Student: The target is an RNA-binding protein from unclassified Gammaproteobacteria: MKLLIPRINDKTTRKDMRDFANRVLEKWIRLPFSSQPRIVSCKIISITSNVGVIQRHGLINVIPDDAALRIIRKLNGAYLKGKRVGVKQYYGIPKESDPYLT

The starting binder is a nanobody: QVQLQESGGGLVQAGGSLRLSCAASGNTSNIRKSGWYRQAPGKEREFVAGINDGGSTEYADSVKGRFTISRDNAKNTVYLQMNSLKPEDTAVYYCAVVSVIDGDVILISYYWGQGTQVTVSS

Modelled complex:
């Protein structure tokens, strides 16, 4: 499941996002015959325009889906690199972050 | 960088037609979506029509059935055919493109043209 962290601060790195998700995954209690949860990828979405504003978002791909859902539940509203952030399922670029495509 | 040049605006009577063109130059290989927006005096800029690199189109409800967006990839040009024009279509029309470079950082860049005036008289 891909997770979106909207409007991360300009100092947030991919390592910071891995460490953030690992607050949940390092405490994961694995059921018998299930795979270990893991972070498949971390990316930063950087949005620019020729008329100004830069926005940055975090994108974290986590498996299995129930591990990703727990990250949403535990970390939505938590602090990432000194900023309170949301965590939600990724369905595409957030409309509020794309003033011209919606 | 991408540069956009709109053309084809002008004065037309209600019920008439205009064709807008948006020629893109520069680093155009990463353009994923192109579109038209308009802004009437005293109003906010609004979406008119869009086309993605797969050819899928989207229209504002106010222009569906009257306006058609199309693309000529050989010319790096996007068109807006505007038929059955109404006085409420009077606005400055802006071309916009979205460039996407995929990597560890996904870079999404928006580019805007300078606009072309469309005036529809009754």
């Amino acid at each position: 499941m891909k997770l979106l962290i909207p409007r991360i601060n300009d100092k947030t790195t991919r390592k910071d996002m891995r460490d953030f998700a690992n607050r949940v995954l390092e405490k994961w209690i694995r059921l018998p015959f299930s795979s270990q949860p893991r972070i498949v990828s971390c990316k930063i979405i950087s949005i620019t325009s020729n008329v100004g504003v830069i926005q940055r978002h975090g994108l974290i791909n986590v498996i299995p889906d129930d591990a990703a859902l727990r990250i949403i539940r535990k970390l939505n509203g938590a602090y990432l690199k000194g900023k309170r952030v949301g965590v939600k399922q990724y369905y595409g670029i957030p409309k509020e972050s794309d003033p011209y495509l919606t | 960088q991408v540069q956009l040049q709109e053309s084809g605006g002008g004065l037309v009577q209600a019920g008439g037609s205009l064709r807008l063109s948006c020629a893109a130059s520069g680093n155009t290989s990463n353009i994923r979506k192109s579109g038209w927006y308009r802004q009437a005096p005293g109003k906010e800029r609004e979406f008119v029509a869009g086309i993605n690199d797969g050819g899928s189109t989207e229209y504002a409800d106010s222009v569906k059935g009257r306006f058609t967006i199309s693309r000529d990839n050989a010319k790096n040009t996007v068109y807006l055919q505007m038929n059955s024009l109404k006085p409420e279509d009077t606005a400055v029309y802006y071309c916009a493109v979205v460039s996407v470079i995929d990597g560890d950082v996904i870079l999404i860049s928006y580019y805007w043209g300078q606009g072309t005036q469309v005036t529809v008289s009754s």

How does it sit?

Tutor: Every structure and outcome here is computed, and none is measured. Numbering runs sequentially along each chain, without an antibody scheme. The binder's CDR3 loop lies along a target strand, where Asp104, Ile106, Ile108 and Tyr110 make backbone hydrogen bonds to the stretch from Ile44 to Asn50. Binder Asp102 and Asp104 form salt bridges with target Lys43 and Arg14, while framework residues Tyr37 and Trp112 rest against Tyr100 in the target's tail.

Student: What is the expected effect of L107H on binding?

Tutor: It is expected to diminish binding. The binder's Leu107 lies against target Ser46, which histidine only grazes. The hydrogen bond from binder Ser109 to target Thr48 also goes, suggesting a small disturbance along the paired strands. The starting design remains the current lead.

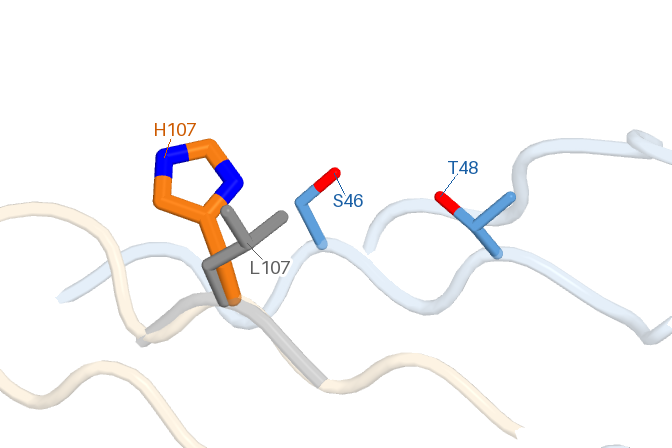
L107H beside target Ser46 and Thr48, with the old side chain gray, the new one orange and target residues blue. Here and below, any dashes link polar atoms that lie close in one sampled model; the description keeps to bonds found in a majority of the models.

Student: Would S109R compromise the binder's hold?

Tutor: Unlikely; the predicted hold stays about the same. Arginine gives up serine's hydrogen bond to target Thr48 and leans on that residue instead, perhaps an even trade. It is not kept.

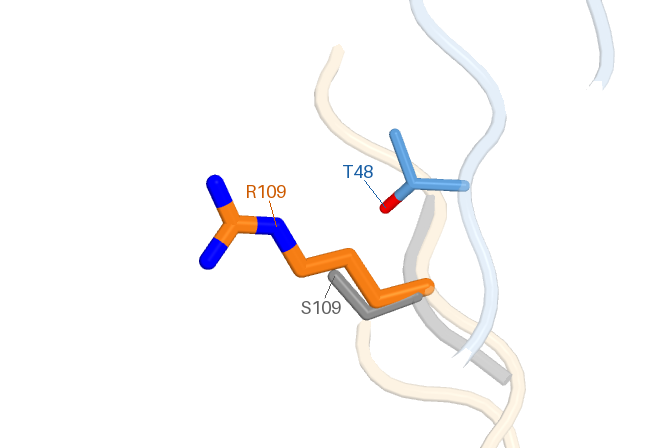
S109R next to target Thr48.

Student: Say whether K33R, G103S and Y110R together raise binding.

Tutor: They don't; predicted binding falls sharply, and the variant has no reliable placement on the target. Binder Lys33 and Gly103 contribute little contact, whereas Tyr110 nestles among target Ile47, Ser49, Asp98, Tyr100 and Leu101. Losing that ring is the likeliest cause, though the replacements cannot be separated.

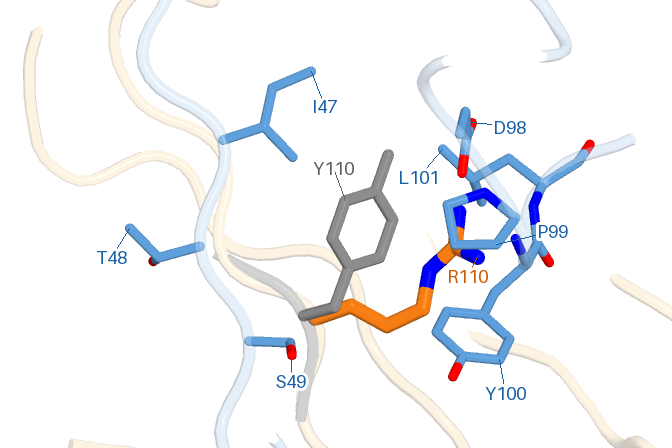
Y110R laid onto the earlier pose, amid target Ile47, Tyr100 and Leu101.

Student: Would I regret ordering V105I?

Tutor: Not really; predicted binding is essentially unchanged. Valine skims target Ile44 and Ser46, and the longer isoleucine settles against Ile44. That extra contact brings no clear benefit, so valine stays.

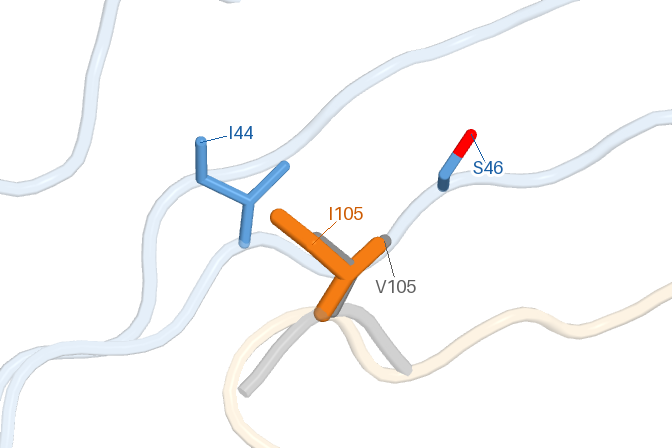
V105I near target Ile44 and Ser46.

Student: What should S109G do to binding?

Tutor: It is expected to have little effect, and the lead stands. Glycine cannot make serine's hydrogen bond to target Thr48, and binder Tyr37 loses its bond to the target's Tyr100 backbone. With arginine also tolerated, the serine hydroxyl looks dispensable.

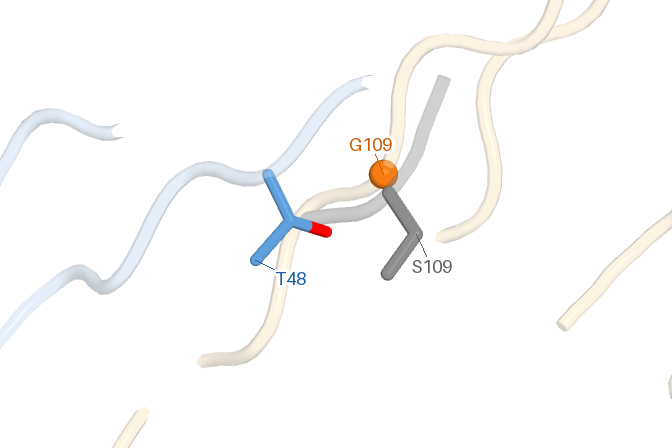
S109G beside target Thr48.

Student: Is I108F likely to weaken the hold?

Tutor: Yes, severely in the prediction, which finds no dependable binding arrangement. Binder Ile108 fits against target Ile45, Ile47 and Ile93 while its backbone pairs with Ser46 and Thr48. Phenylalanine is hydrophobic too, so shape is probably the trouble: a rigid ring may not fit while the strands stay paired.

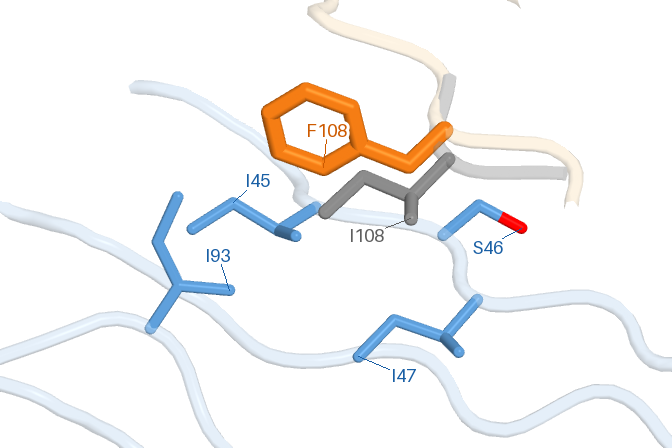
I108F among target Ile45, Ser46, Ile47 and Ile93.

Student: Do D104Y and I108Y together raise binding?

Tutor: They don't; modelled binding drops steeply, with no trustworthy complex. The binder loses the charge that pairs with target Arg14 and again carries a ring at 108. Given the phenylalanine result, that ring could be enough, so we learn little about 104.

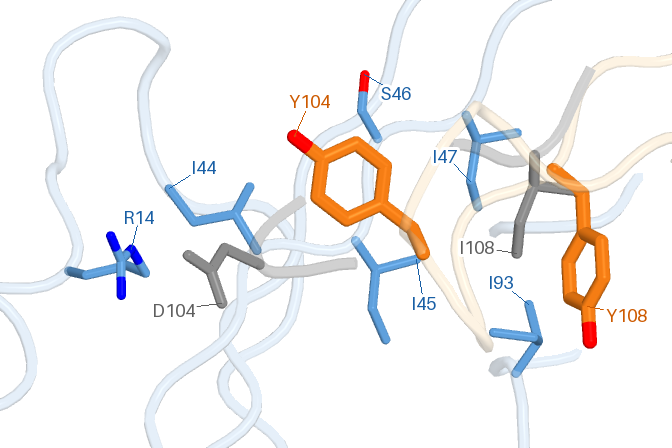
I108Y and D104Y laid onto the earlier pose, with target Arg14, Ile45, Ile47 and Ile93.

Student: Would I regret ordering G103A with S109P?

Tutor: Probably; binding is predicted to be far worse, and the docking becomes uncertain. Binder Gly103 only brushes target Lys43, and Ser109 bonds to Thr48. Proline restricts the backbone and may distort the pairing strand, but alanine could also hinder a turn that needs glycine.

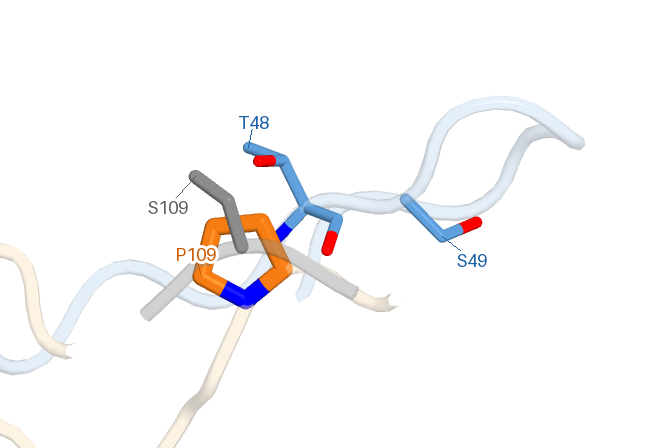
S109P laid onto the earlier pose, beside target Thr48 and Ser49.

Student: What is expected from I108L with Y110N?

Tutor: Greatly diminished binding is expected, with no convincing pose. Leucine changes the branching that meets the target's isoleucines, and small, polar asparagine cannot cover the surface that binder Tyr110 does. Either could be responsible. The starting design is still the current lead.

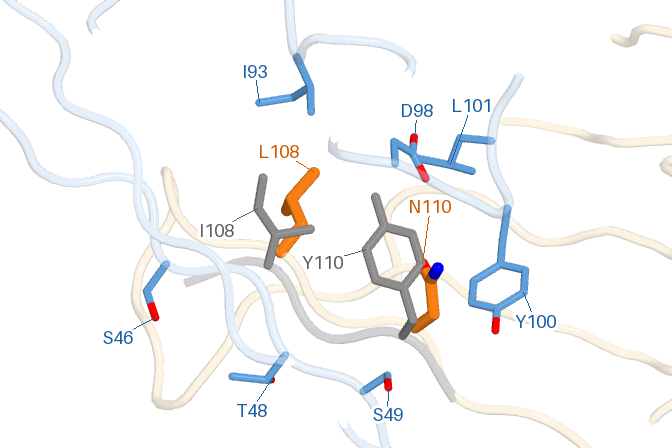
Y110N and I108L laid onto the earlier pose, near target Ile93, Asp98, Tyr100 and Leu101.

Student: Would D104N with V105D compromise the hold?

Tutor: Unlikely; the hold is predicted to tighten. The negative charge moves one place along the binder. Asn104 keeps only glancing contacts, while Asp105 takes over the salt bridge to target Arg14, lies against Ile44 and hydrogen-bonds to its backbone. Binder Gly103 also gains a backbone bond to target Lys43. The acid may be better placed here, although neither replacement is tested alone. This pair becomes the current lead.

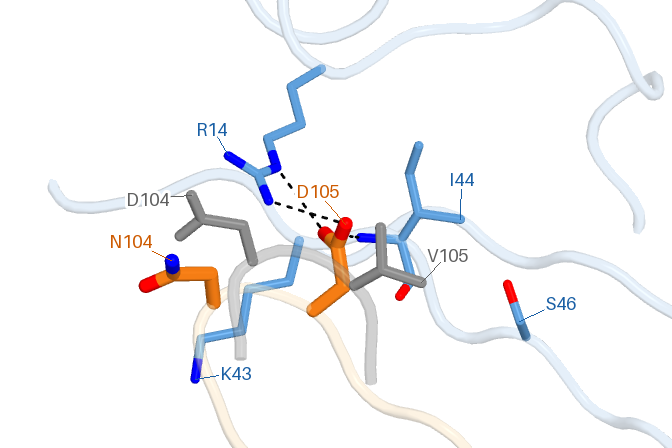
D104N and V105D with target Arg14, Lys43, Ile44 and Ser46.

Student: Say whether D102S with N104D raises binding.

Tutor: It doesn't; predicted binding is flat, and the lead stays. Serine drops the salt bridge to target Lys43, and the restored Asp104 only grazes Arg14, Cys42 and Lys43, as asparagine does. The bridge from binder 102 seems expendable, unless the new charge nearby compensates.

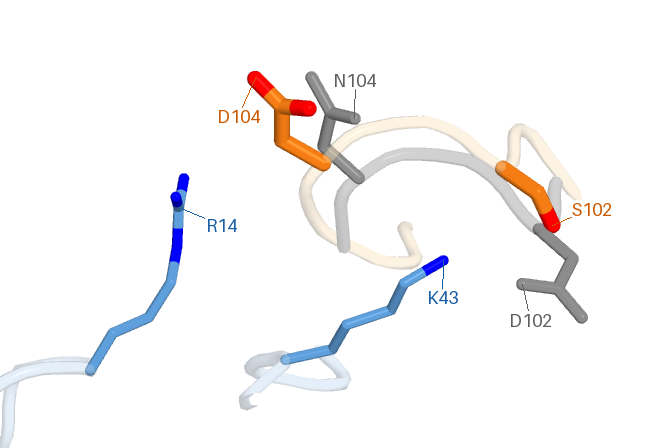
N104D and D102S near target Arg14 and Lys43.

Student: Is V98R something I'd regret ordering?

Tutor: No, it improves predicted binding and joins the current lead. The binder's Val98 has no lasting target contact, whereas the long, positive arginine reaches the target's own Asp98 and forms a salt bridge. That plausibly helps secure the tail. Binder Asp105 also nestles against target Arg14, and binder Tyr111 against target Asn50.

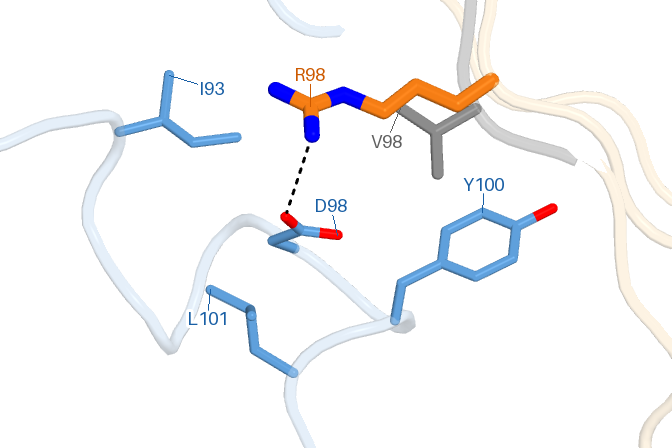
V98R with target Ile93, Asp98, Tyr100 and Leu101.

Student: What effect is expected from R98L?

Tutor: It is expected to diminish binding, so arginine stays. Leucine finds a hydrophobic contact with target Leu101 but forfeits the salt bridge to target Asp98. Since arginine outperforms both valine and leucine, charge and reach appear to count for more here than hydrophobic surface.

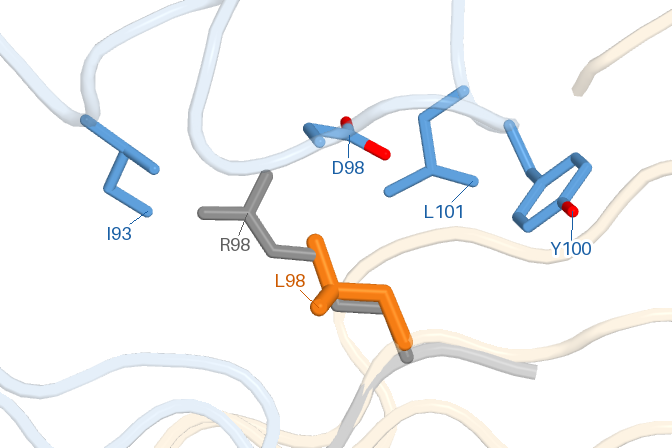
R98L with target Ile93, Asp98, Tyr100 and Leu101.

Student: Would L107F, I108F and Y110T together loosen the hold?

Tutor: Yes, drastically in the prediction, leaving no credible placement. The phenylalanine at 108 is already damaging alone in the starting design. Threonine also removes the binder's Tyr110 ring, which in this lead hydrogen-bonds to target Asp98. Any effect of replacing Leu107, against target Ser46, is hidden.

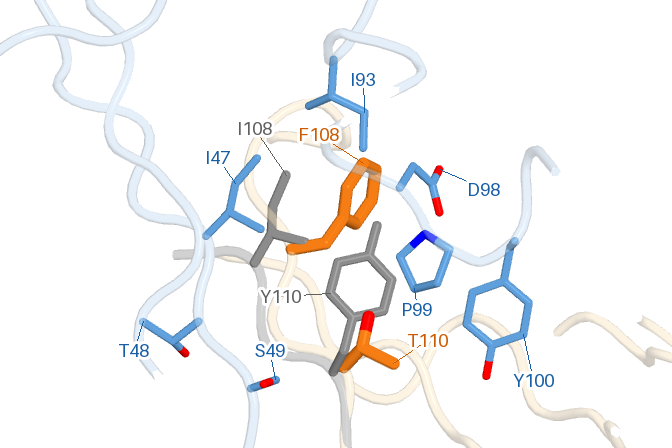
Y110T and I108F laid onto the earlier pose, near target Ile47, Ile93, Asp98 and Tyr100.

Student: Do G35Y, N104S and Y110E together raise binding?

Tutor: They don't; they lower it in the model. Binder position 35 stays out of steady contact, and 104 remains marginal. Glu110 preserves the backbone pairing and still meets target Ile47 and Ser49, but loses Asp98 and Tyr100. The missing ring and an acid near target Asp98 could explain the decline, though this replacement is not isolated.

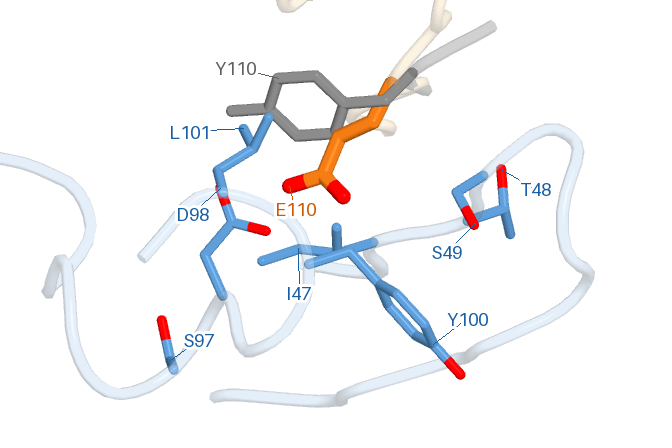
Y110E with target Ile47, Ser49, Asp98 and Tyr100.

Student: Would I regret ordering E58K with S109N?

Tutor: Probably; predicted binding gets much worse, with no reliable pose. Binder Glu58, in CDR2, has no steady target contact, and Ser109 has already proved replaceable by arginine or glycine. The contacts do not explain so large a loss, and the lead is unchanged.

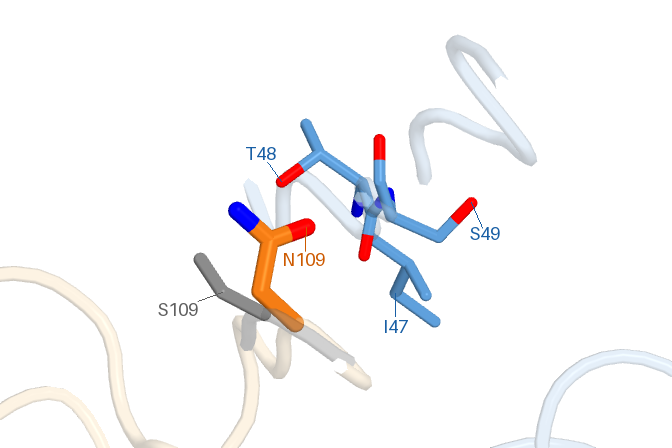
S109N laid onto the earlier pose, beside target Ile47, Thr48 and Ser49.

Student: What is the expected effect of E58K, A96I and L107H together?

Tutor: They are expected to enhance binding, and all three enter the current lead. Binder positions 58 and 96 previously lack steady contact. Now Lys58 hydrogen-bonds to the backbone of target Thr102, and hydrophobic Ile96 presses against Tyr100 and Leu101. Binder Lys33 and Tyr110 also gain bonds to the tail's backbone.

His107 hardly meets target Ser46 and is unfavorable alone in the starting design, so the gain probably comes from the tail contacts, though no single replacement can claim it. Lys58 is evidently tolerable in this company, which casts some suspicion on Asn109 in the previous variant.

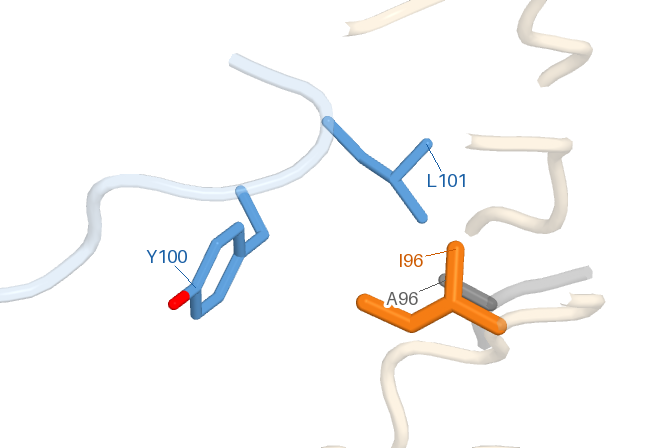
A96I beside target Tyr100 and Leu101.

Student: Would I96W compromise the hold?

Tutor: Yes, the predicted hold weakens, so isoleucine stays. Tryptophan keeps contact with target Tyr100 but loses Leu101, and binder Lys33 and Tyr37 lose their bonds to that leucine's backbone. New contacts from binder Phe47 to target Tyr100 and binder Tyr110 to target Pro99 do not make up for it. The bulky ring probably shifts the tail.

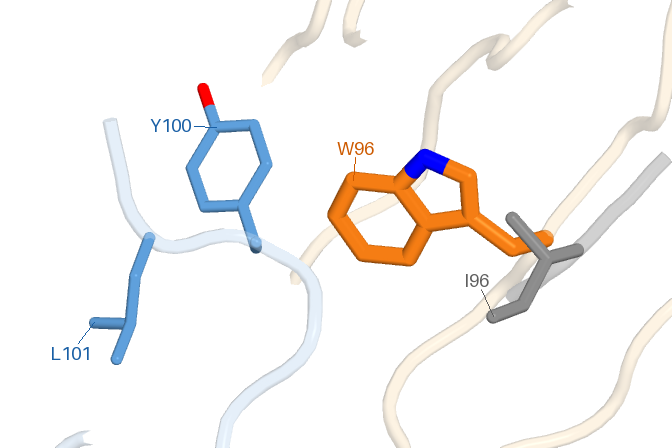
I96W beside target Tyr100 and Leu101.

Student: Which design comes out best overall?

Tutor: The one carrying E58K, A96I, V98R, D104N, V105D and L107H. Its predicted binding is far better than the start's, and its interface is modelled with confidence: QVQLQESGGGLVQAGGSLRLSCAASGNTSNIRKSGWYRQAPGKEREFVAGINDGGSTKYADSVKGRFTISRDNAKNTVYLQMNSLKPEDTAVYYCIVRSVIDGNDIHISYYWGQGTQVTVSS

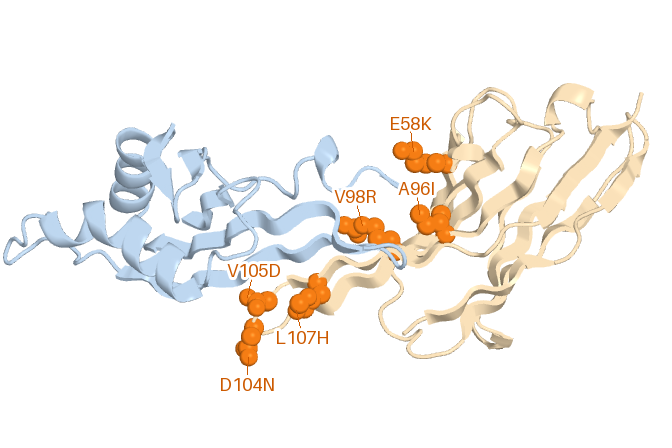
The whole final complex, with the target pale blue, the binder pale orange and side chains that differ from the start as orange spheres.

Student: What does this target want from a binder?

Tutor: The predictions favor a CDR3 strand paired with the target's backbone from Ile44 to Asn50, carrying Ile106, Ile108 and Tyr110. Position 108 appears to need a compact hydrophobic side chain against target Ile47 and Ile93. Tyrosine suits 110, linking the target's strand to its tail, although its replacements are only seen in combinations.

Around that core, they favor an acid at binder 105 for target Arg14, alongside Asn104, and arginine at binder 98 for target Asp98. The tail seems best held by a medium-sized hydrophobic residue at binder 96 against target Tyr100 and Leu101, with hydrogen bonds from binder Lys33, Tyr37 and Lys58 to its backbone.

They argue against rings at 108, tryptophan at 96, and trading away Arg98 or Tyr110. Position 109 tolerates arginine or glycine, but proline and asparagine there, each seen only with another replacement, are best treated with caution.